# A nanobody on the surface of AlpA

The starting design is a nanobody that lays its CDR3 loop across AlpA, the prophage CP4-57 regulatory protein of Caballeronia arationis. All structures and outcomes here are model predictions, and experiments might show something different.

Target sequence: MSEQIEAKRGPGRPRNIQEPDLPAEAVKPLRVININGIASKIGRSRTTARRLANSDPDFPTSFKLVGNEAWLEEDFDAYLRMKARRAQEAKRAKREGADDAA

Starting nanobody: DVQLVESGGGSVQAGGSLRLSCAASGKTSRLRTMGWFRQAPGKEREGVAAGISITGSTYYADSVKGRFTVSLDNAENTVYLQMNSLKPEDTALYYCAAVRFAFTSGLRPDPYDYWGQGTQVTVSS

Backbone model:
Amino acid sequence: MSEQIEAKRGPGRPRNIQEPDLPAEAVKPLRVININGIASKIGRSRTTARRLANSDPDFPTSFKLVGNEAWLEEDFDAYLRMKARRAQEAKRAKREGADDAA
Amino acid sequence: DVQLVESGGGSVQAGGSLRLSCAASGKTSRLRTMGWFRQAPGKEREGVAAGISITGSTYYADSVKGRFTVSLDNAENTVYLQMNSLKPEDTALYYCAAVRFAFTSGLRPDPYDYWGQGTQVTVSS
Repeated sequence: MSEQIEAKRGPGRPRNIQEPDLPAEAVKPLRVININGIASKIGRSRTTARRLANSDPDFPTSFKLVGNEAWLEEDFDAYLRMKARRAQEAKRAKREGADDAA
Repeated sequence: DVQLVESGGGSVQAGGSLRLSCAASGKTSRLRTMGWFRQAPGKEREGVAAGISITGSTYYADSVKGRFTVSLDNAENTVYLQMNSLKPEDTALYYCAAVRFAFTSGLRPDPYDYWGQGTQVTVSS
């Protein structure tokens, strides 16, 4: 667990980067992807993507579209950004601990 | 970006009820999951209840099932927590949280990006 500036009752990790706002009238249409699209976006096999979807409790919720399992692509993209941010926070905390030992 | 403001906390005797509200403002159009967490002094923050806006699905910690009800008003970007049959062990600071994707384990804190400052609930015996 990384040491943080003490927040009395806030979340465990602060959010440091804001995404740009989209204009209200220019919001992009929603896009849908299936498990093959997820596999392609992460550069792994369909089997690996399925294993990830089944094992990660934070994986985005699917729904049925025309009888097939689907996800909103923006939900999956947000999930990937969350994973990347958490990984970077963990690397910073580990580096800071090593610097203290030196 | 997104601001969450809780209200409705207070003191109540055991067996009583309270209704918490959390209003989201700002860039709220892509909030997919909103939930309630709580933290008592000396304890870890824990998930209490959560709702997914696009499906209406709800999730509850075992300790509150049957007593607490979470509901979402998507048009108002507001999540509510109706707390009935309150017990002294429900005493905690209650936080609203939100995130821009839907996930079925809505009680885990890590995915949540936006957090309120909390509202105190105190249940006396």

Numbering runs sequentially along each chain and follows no antibody scheme. At the centre, binder Phe101 lies among target Pro60, Asp75, Ala78, Tyr79 and Met82, and the binder backbone that follows forms hydrogen bonds with target Thr61. Salt bridges surround this core: binder Arg30 and Arg32 reach target Glu74, Arg32 also reaches Asp75, and binder Arg108 and Asp113 pair with target Asp58 and Arg85, respectively.

Each trial mutates the template, meaning the best design so far, and is compared with it.

## The flanks of CDR3

Trial 1 changes Tyr114 to Thr and is inferior by the score. The tyrosine makes no lasting contact with the target, yet the variant cannot be placed reliably. Contacts do not explain this, although the ring may support the base of CDR3.

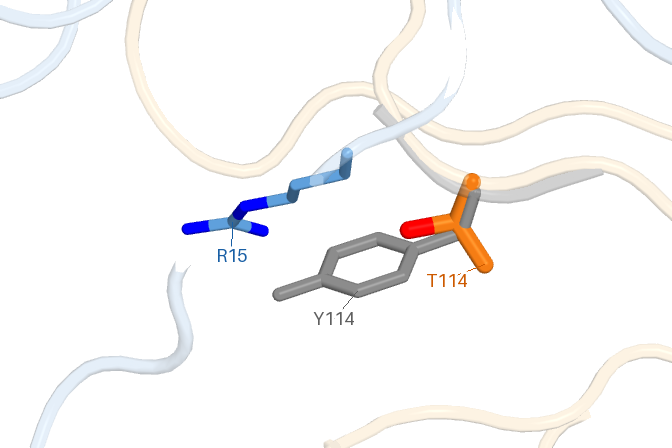
Tyr114 to Thr near target Arg15, laid onto the template's pose, with the old side chain gray, the new one orange and target residues blue. These views use one predicted model apiece and draw its polar contacts as dashes; the description keeps to bonds found in a majority of the models.

Trial 2 combines Arg100 to Val with Ser105 to Lys, and predicted affinity falls. In the template, Arg100 only grazes target Asp75 and Ala78, while Ser105 rests against target Pro57. The variant's position is uncertain. A branched valine could alter the loop, or a long lysine could fit poorly beside the proline.

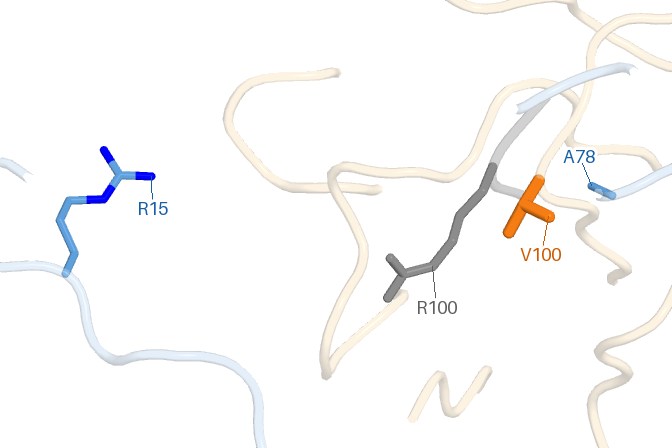
Arg100 to Val, with target Arg15 and Ala78.

In trial 3, Arg108 to Phe is predicted to be harmful. The arginine lies along target Pro57 and Asp58 and forms a salt bridge with the latter. A phenyl ring offers the carboxylate neither charge nor hydrogen bonds, which may be why no dependable binding mode emerges.

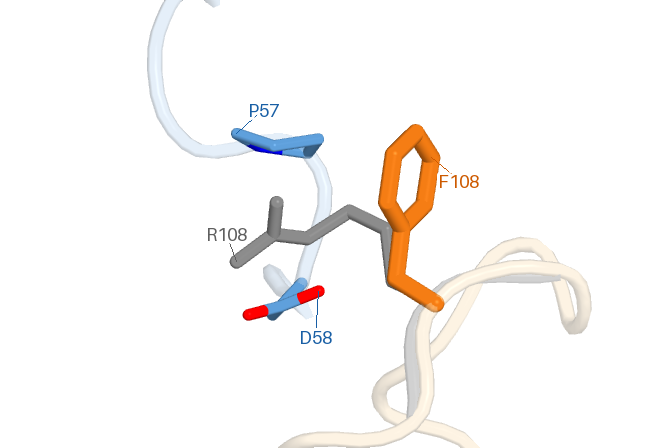
Arg108 to Phe, laid onto the template's pose beside target Pro57 and Asp58.

## The helical face and its pocket

With Arg32 to Phe and Asp113 to Thr, in trial 4, the modelled interaction gets weaker. Arg32 bridges target Glu74 and Asp75, and Asp113 pairs with target Arg85. Both replacements are neutral, so charge pairing is plausibly lost on both sides of the core. The variant has no well-defined placement, and the two effects cannot be separated.

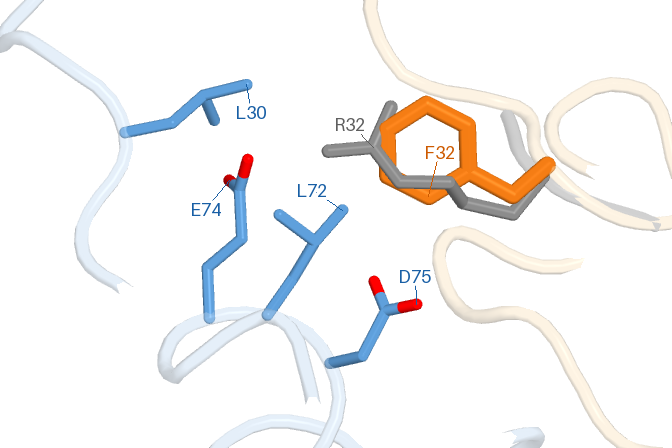
Arg32 to Phe, laid onto the template's pose among target Leu30, Leu72, Glu74 and Asp75.

Trial 5, Phe101 to Ala with Pro111 to His, is inferior by the score. Alanine is too small to fill the phenylalanine's pocket, and histidine replaces a rigid ring that sits against target Asp58 and Met82. Either loss of fit could account for the uncertain docking.

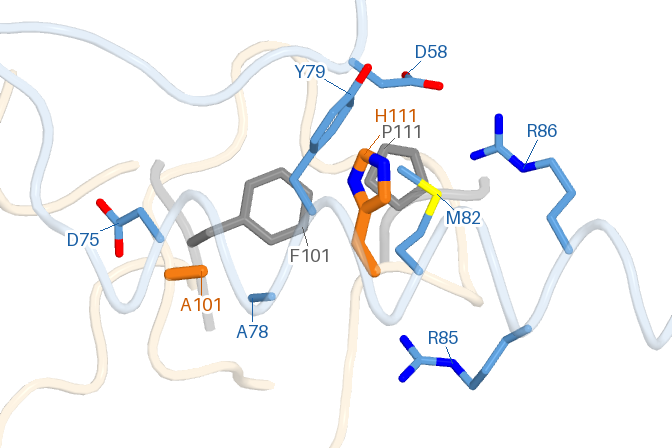
Phe101 to Ala and Pro111 to His, with target Asp58, Tyr79, Met82 and their neighbours.

Predicted affinity falls in trial 6, which makes Phe101 to Gly and Ala102 to Pro. Glycine leaves the pocket without a side chain. Proline lacks an amide hydrogen, so it probably cannot preserve all of Ala102's backbone bonding to target Thr61 and Asp75. The variant's orientation is unresolved.

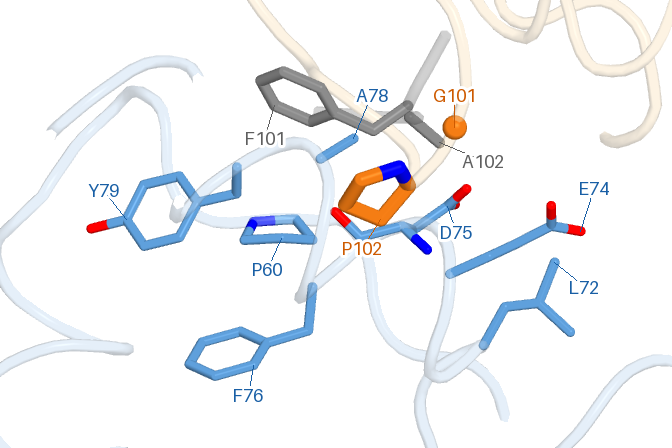
Phe101 to Gly and Ala102 to Pro, laid onto the template's pose near target Pro60, Asp75 and Tyr79.

## The rim of the site

Trial 7 pairs Ser105 to Arg with Arg108 to Leu, and the modelled interaction gets weaker. Leucine cannot maintain the salt bridge to target Asp58, and an arginine at the serine's place beside target Pro57 does not appear to compensate. No trustworthy arrangement is found, so new contacts cannot be read.

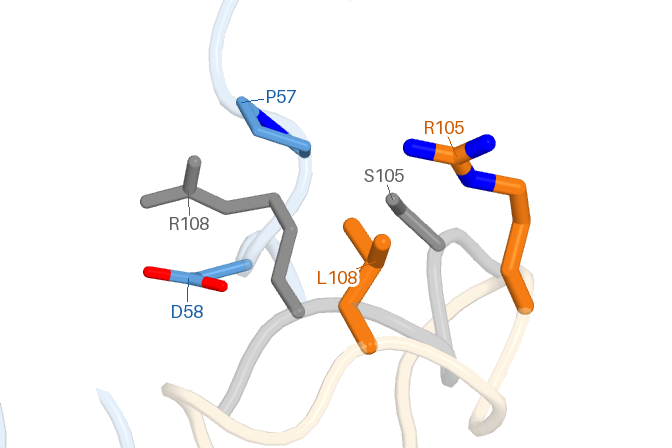
Ser105 to Arg and Arg108 to Leu, with target Pro57 and Asp58.

Arg30 to Lys and Ser105 to Leu, together in trial 8, are predicted to be harmful. Lysine retains the charge that pairs with target Glu74 but has less reach, while leucine brings bulk to target Pro57. Placement is again doubtful. All three larger residues tried at binder position 105 came with a second mutation, so crowding there remains a conjecture.

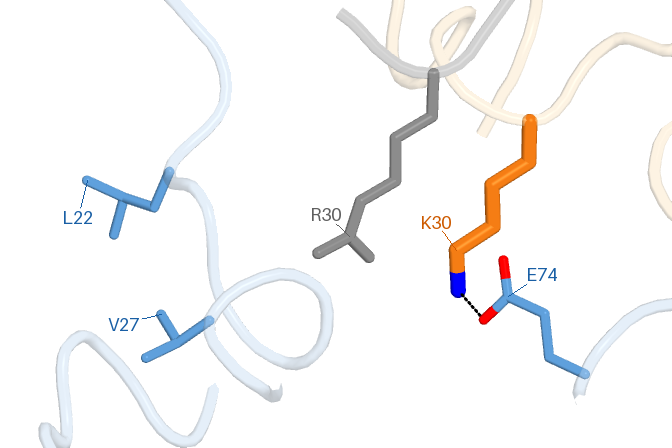
Arg30 to Lys, with target Leu22, Val27 and Glu74.

In trial 9, Arg100 to Asn is predicted to be harmless, with about the same result as the template. The binder shifts, but asparagine brushes target Asp75 and Ala78 just as arginine does. Positive charge seems dispensable here. The mutation is not carried forward, and the starting design remains the template.

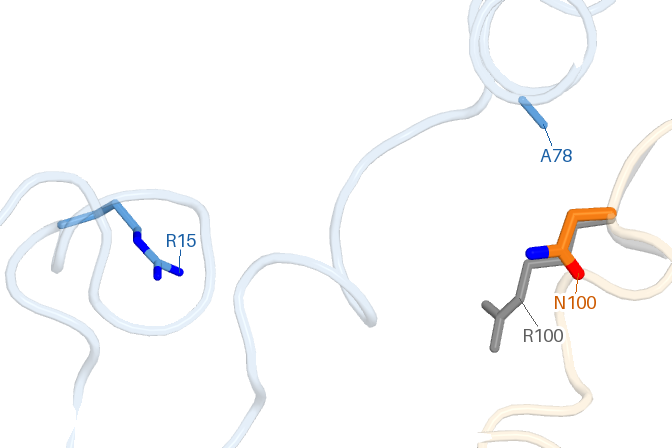
Arg100 to Asn, with target Arg15 and Ala78.

## CDR2 and the target's strand

Trial 10 makes Ile52 to Thr and Thr55 to Leu, and predicted affinity rises sharply. Position 52 gives up a marginal touch on target Thr61. Position 55, previously without a steady partner, now presses against target Thr61 and Phe63, whose methyl group and aromatic ring suit a leucine.

The binder also resettles. Its Ile54 meets target Leu30 and Leu72, and its Thr104 trades close contact with target Thr61 for a backbone hydrogen bond to target Phe59. Burial of this nonpolar patch is a likely source of the gain, though neither mutation is tested alone. Both enter the template.

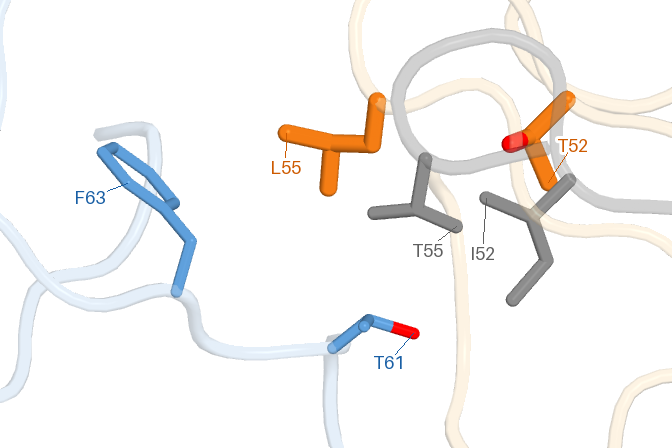
Thr55 to Leu and Ile52 to Thr, with target Thr61 and Phe63.

Trial 11 changes Leu55 to Lys, and the modelled interaction gets much weaker. Lysine leaves target Phe63 and only skims Thr61 and Ser62. Binder Ile54 moves from target Leu30 toward Phe63, and binder Thr104 loses its backbone bond to target Phe59. The patch apparently favors a nonpolar side chain, which may also hold the neighbouring CDR3 in register.

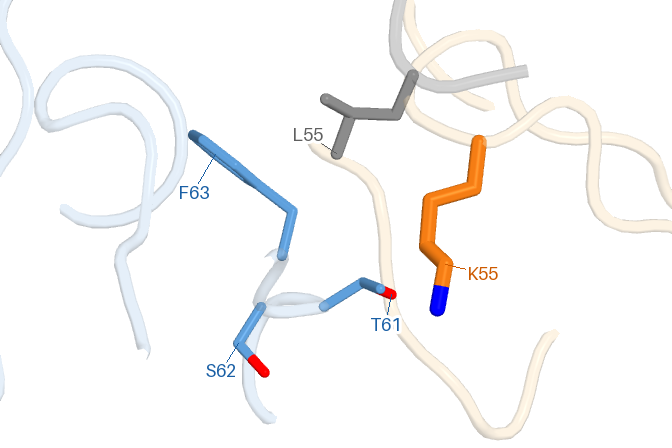
Leu55 to Lys, with target Thr61, Ser62 and Phe63.

## CDR3 along the target's loop

Trial 12, Phe103 to Leu with Asp110 to Arg, is far inferior by the score. Phe103 lies against target Asp58 and bonds through its backbone to Thr61, whereas leucine hardly reaches either. Asp110 sits uncomfortably near target Asp58; arginine turns that into a salt bridge but brings its own charge close to target Arg86.

Binder residues 104 and 105 also lose their backbone bonds to target Phe59 and Pro57, and binder Leu55 slips off target Thr61. The new salt bridge evidently does not offset these losses, whichever mutation causes them.

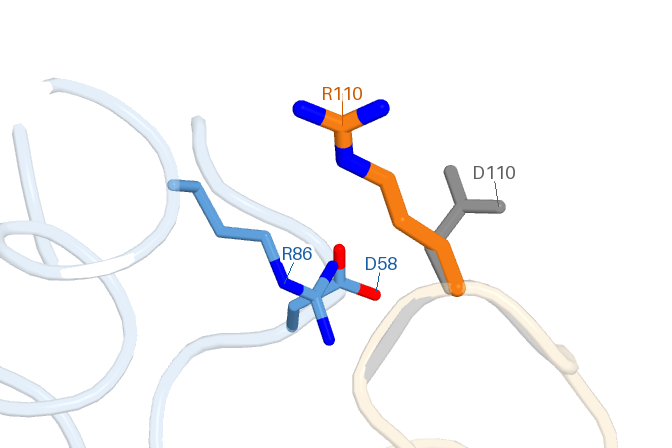
Asp110 to Arg between target Asp58 and Arg86, with the old binder laid onto the new pose.

With Arg32 to Lys and Thr104 to Arg, in trial 13, predicted affinity falls. Lys32 keeps the salt bridges to target Glu74 and Asp75. Arg104 retains the backbone bond to target Phe59, touches Pro57 and donates hydrogen bonds to the backbone of target Ala53, Asn54 and Asp56. However, the binder shifts: its Ile54 leaves target Leu30 and Leu72, and its Ala102 loses the bond to target Asp75. Those losses may outweigh the local gains, and the template stays as it is.

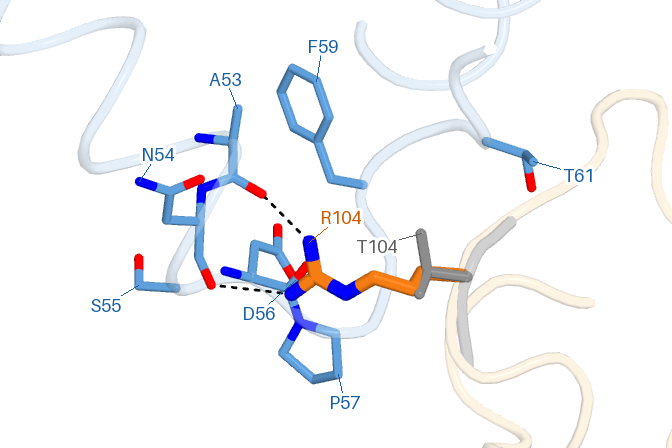
Thr104 to Arg near target Ala53, Asn54, Asp56 and Pro57, with the old binder laid onto the new pose.

Trial 14 makes Thr104 to Lys, which is predicted to be helpful. Threonine bonds only to target Phe59. Lysine keeps the backbone link, stretches along target Pro57 and Phe59, and reaches the backbone carbonyls of target Ala53, Asn54 and Asp56. These lie at the end of a helix, where exposed oxygens suit a positive group.

Arginine reaches the same atoms, so the previous outcome may reflect its bulkier tip or the accompanying mutation at position 32. Lys104 joins the template.

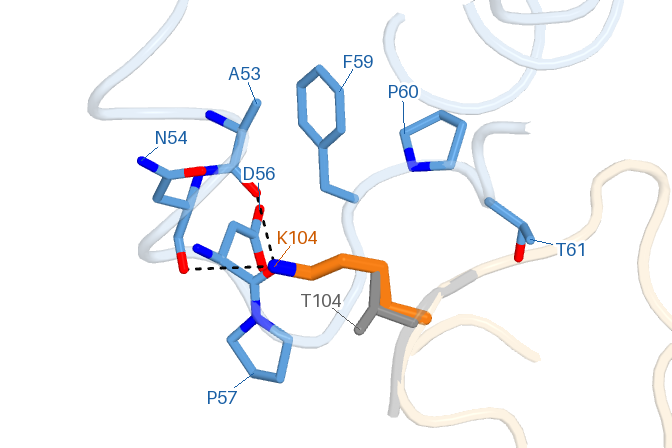
Thr104 to Lys, with target Ala53, Asn54, Asp56, Pro57 and Phe59.

Ser105 to Gly, in trial 15, leaves predicted affinity essentially unchanged. The serine's side-chain hydrogen bond and snug contact with target Pro57 disappear and the binder moves, but the bond between the two backbones survives. The main chain seems to do the useful work here. The template keeps serine.

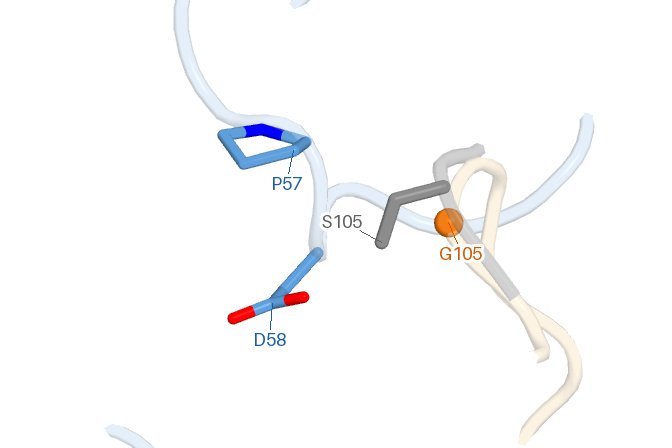
Ser105 to Gly, with target Pro57 and Asp58.

Trial 16 combines Val99 to Ala with Asp110 to Glu and is superior by the score. Neither residue at position 99 has a steady target contact. Glu110 keeps the backbone bond to target Arg86, now also leans on that residue, and no longer crowds the like charge of target Asp58. Binder Pro111 gains contact with target Met82, while binder Ala102 loses its bond to target Asp75. Relief of repulsion is a plausible explanation, but an indirect effect of Ala99 cannot be excluded. Both mutations are kept.

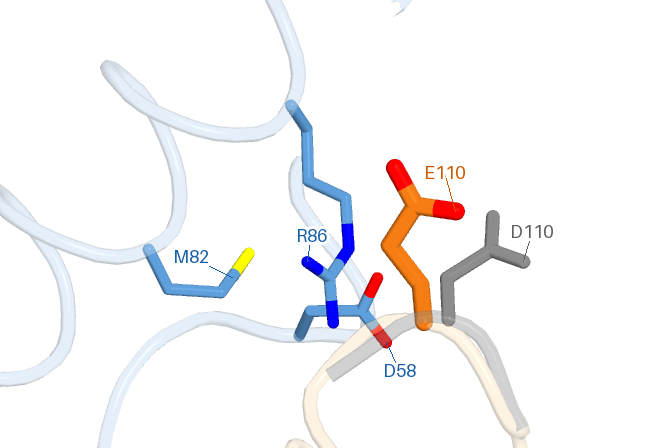
Asp110 to Glu, with target Asp58, Met82 and Arg86.

## The whole interface

The design from trial 16 is the best overall, carrying Ile52 to Thr, Thr55 to Leu, Val99 to Ala, Thr104 to Lys and Asp110 to Glu. It is far superior to the start by the score, and its interface is predicted with confidence.

Final nanobody: DVQLVESGGGSVQAGGSLRLSCAASGKTSRLRTMGWFRQAPGKEREGVAAGTSILGSTYYADSVKGRFTVSLDNAENTVYLQMNSLKPEDTALYYCAAARFAFKSGLRPEPYDYWGQGTQVTVSS

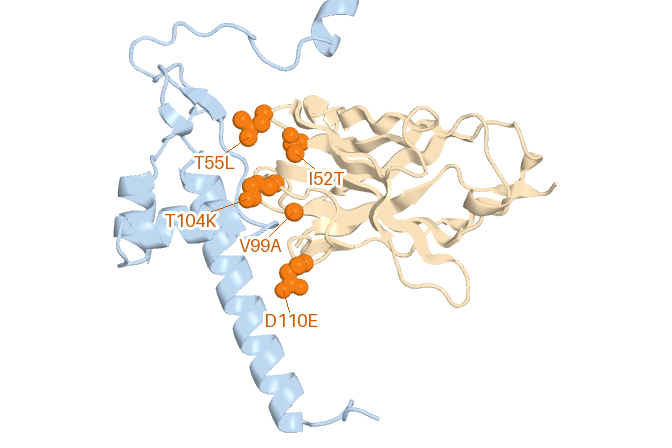
The final complex, with the target pale blue, the binder pale orange and side chains that differ from the start as orange spheres.

The predictions favor a nonpolar centre held in register by backbone hydrogen bonds. Binder Phe101 fills the pocket around target Tyr79 and Met82, Phe103 and Pro111 lie against target Asp58, and binder residues 102 to 105 bond along target Thr61, Phe59 and Pro57. Much of the evidence for those side chains comes from paired mutations. In CDR2, hydrophobic residues suit binder positions 54 and 55, which cover target Leu72 and Phe63.

Around this centre, the predictions favor matched charge and reach: lysine at binder position 104 for the target's helix-end carbonyls, arginines at 32 and 108 for its acidic residues, glutamate at 110 alongside target Arg86, and aspartate at 113 for target Arg85 and Arg86. Binder position 100 tolerates asparagine, and 105 tolerates glycine. The changes to avoid are lysine at 55, phenylalanine at 108, threonine at 114 and, probably, a small residue at 101. A new salt bridge or hydrogen bond is unlikely to raise predicted affinity if it costs the CDR2 contacts or the backbone pairing.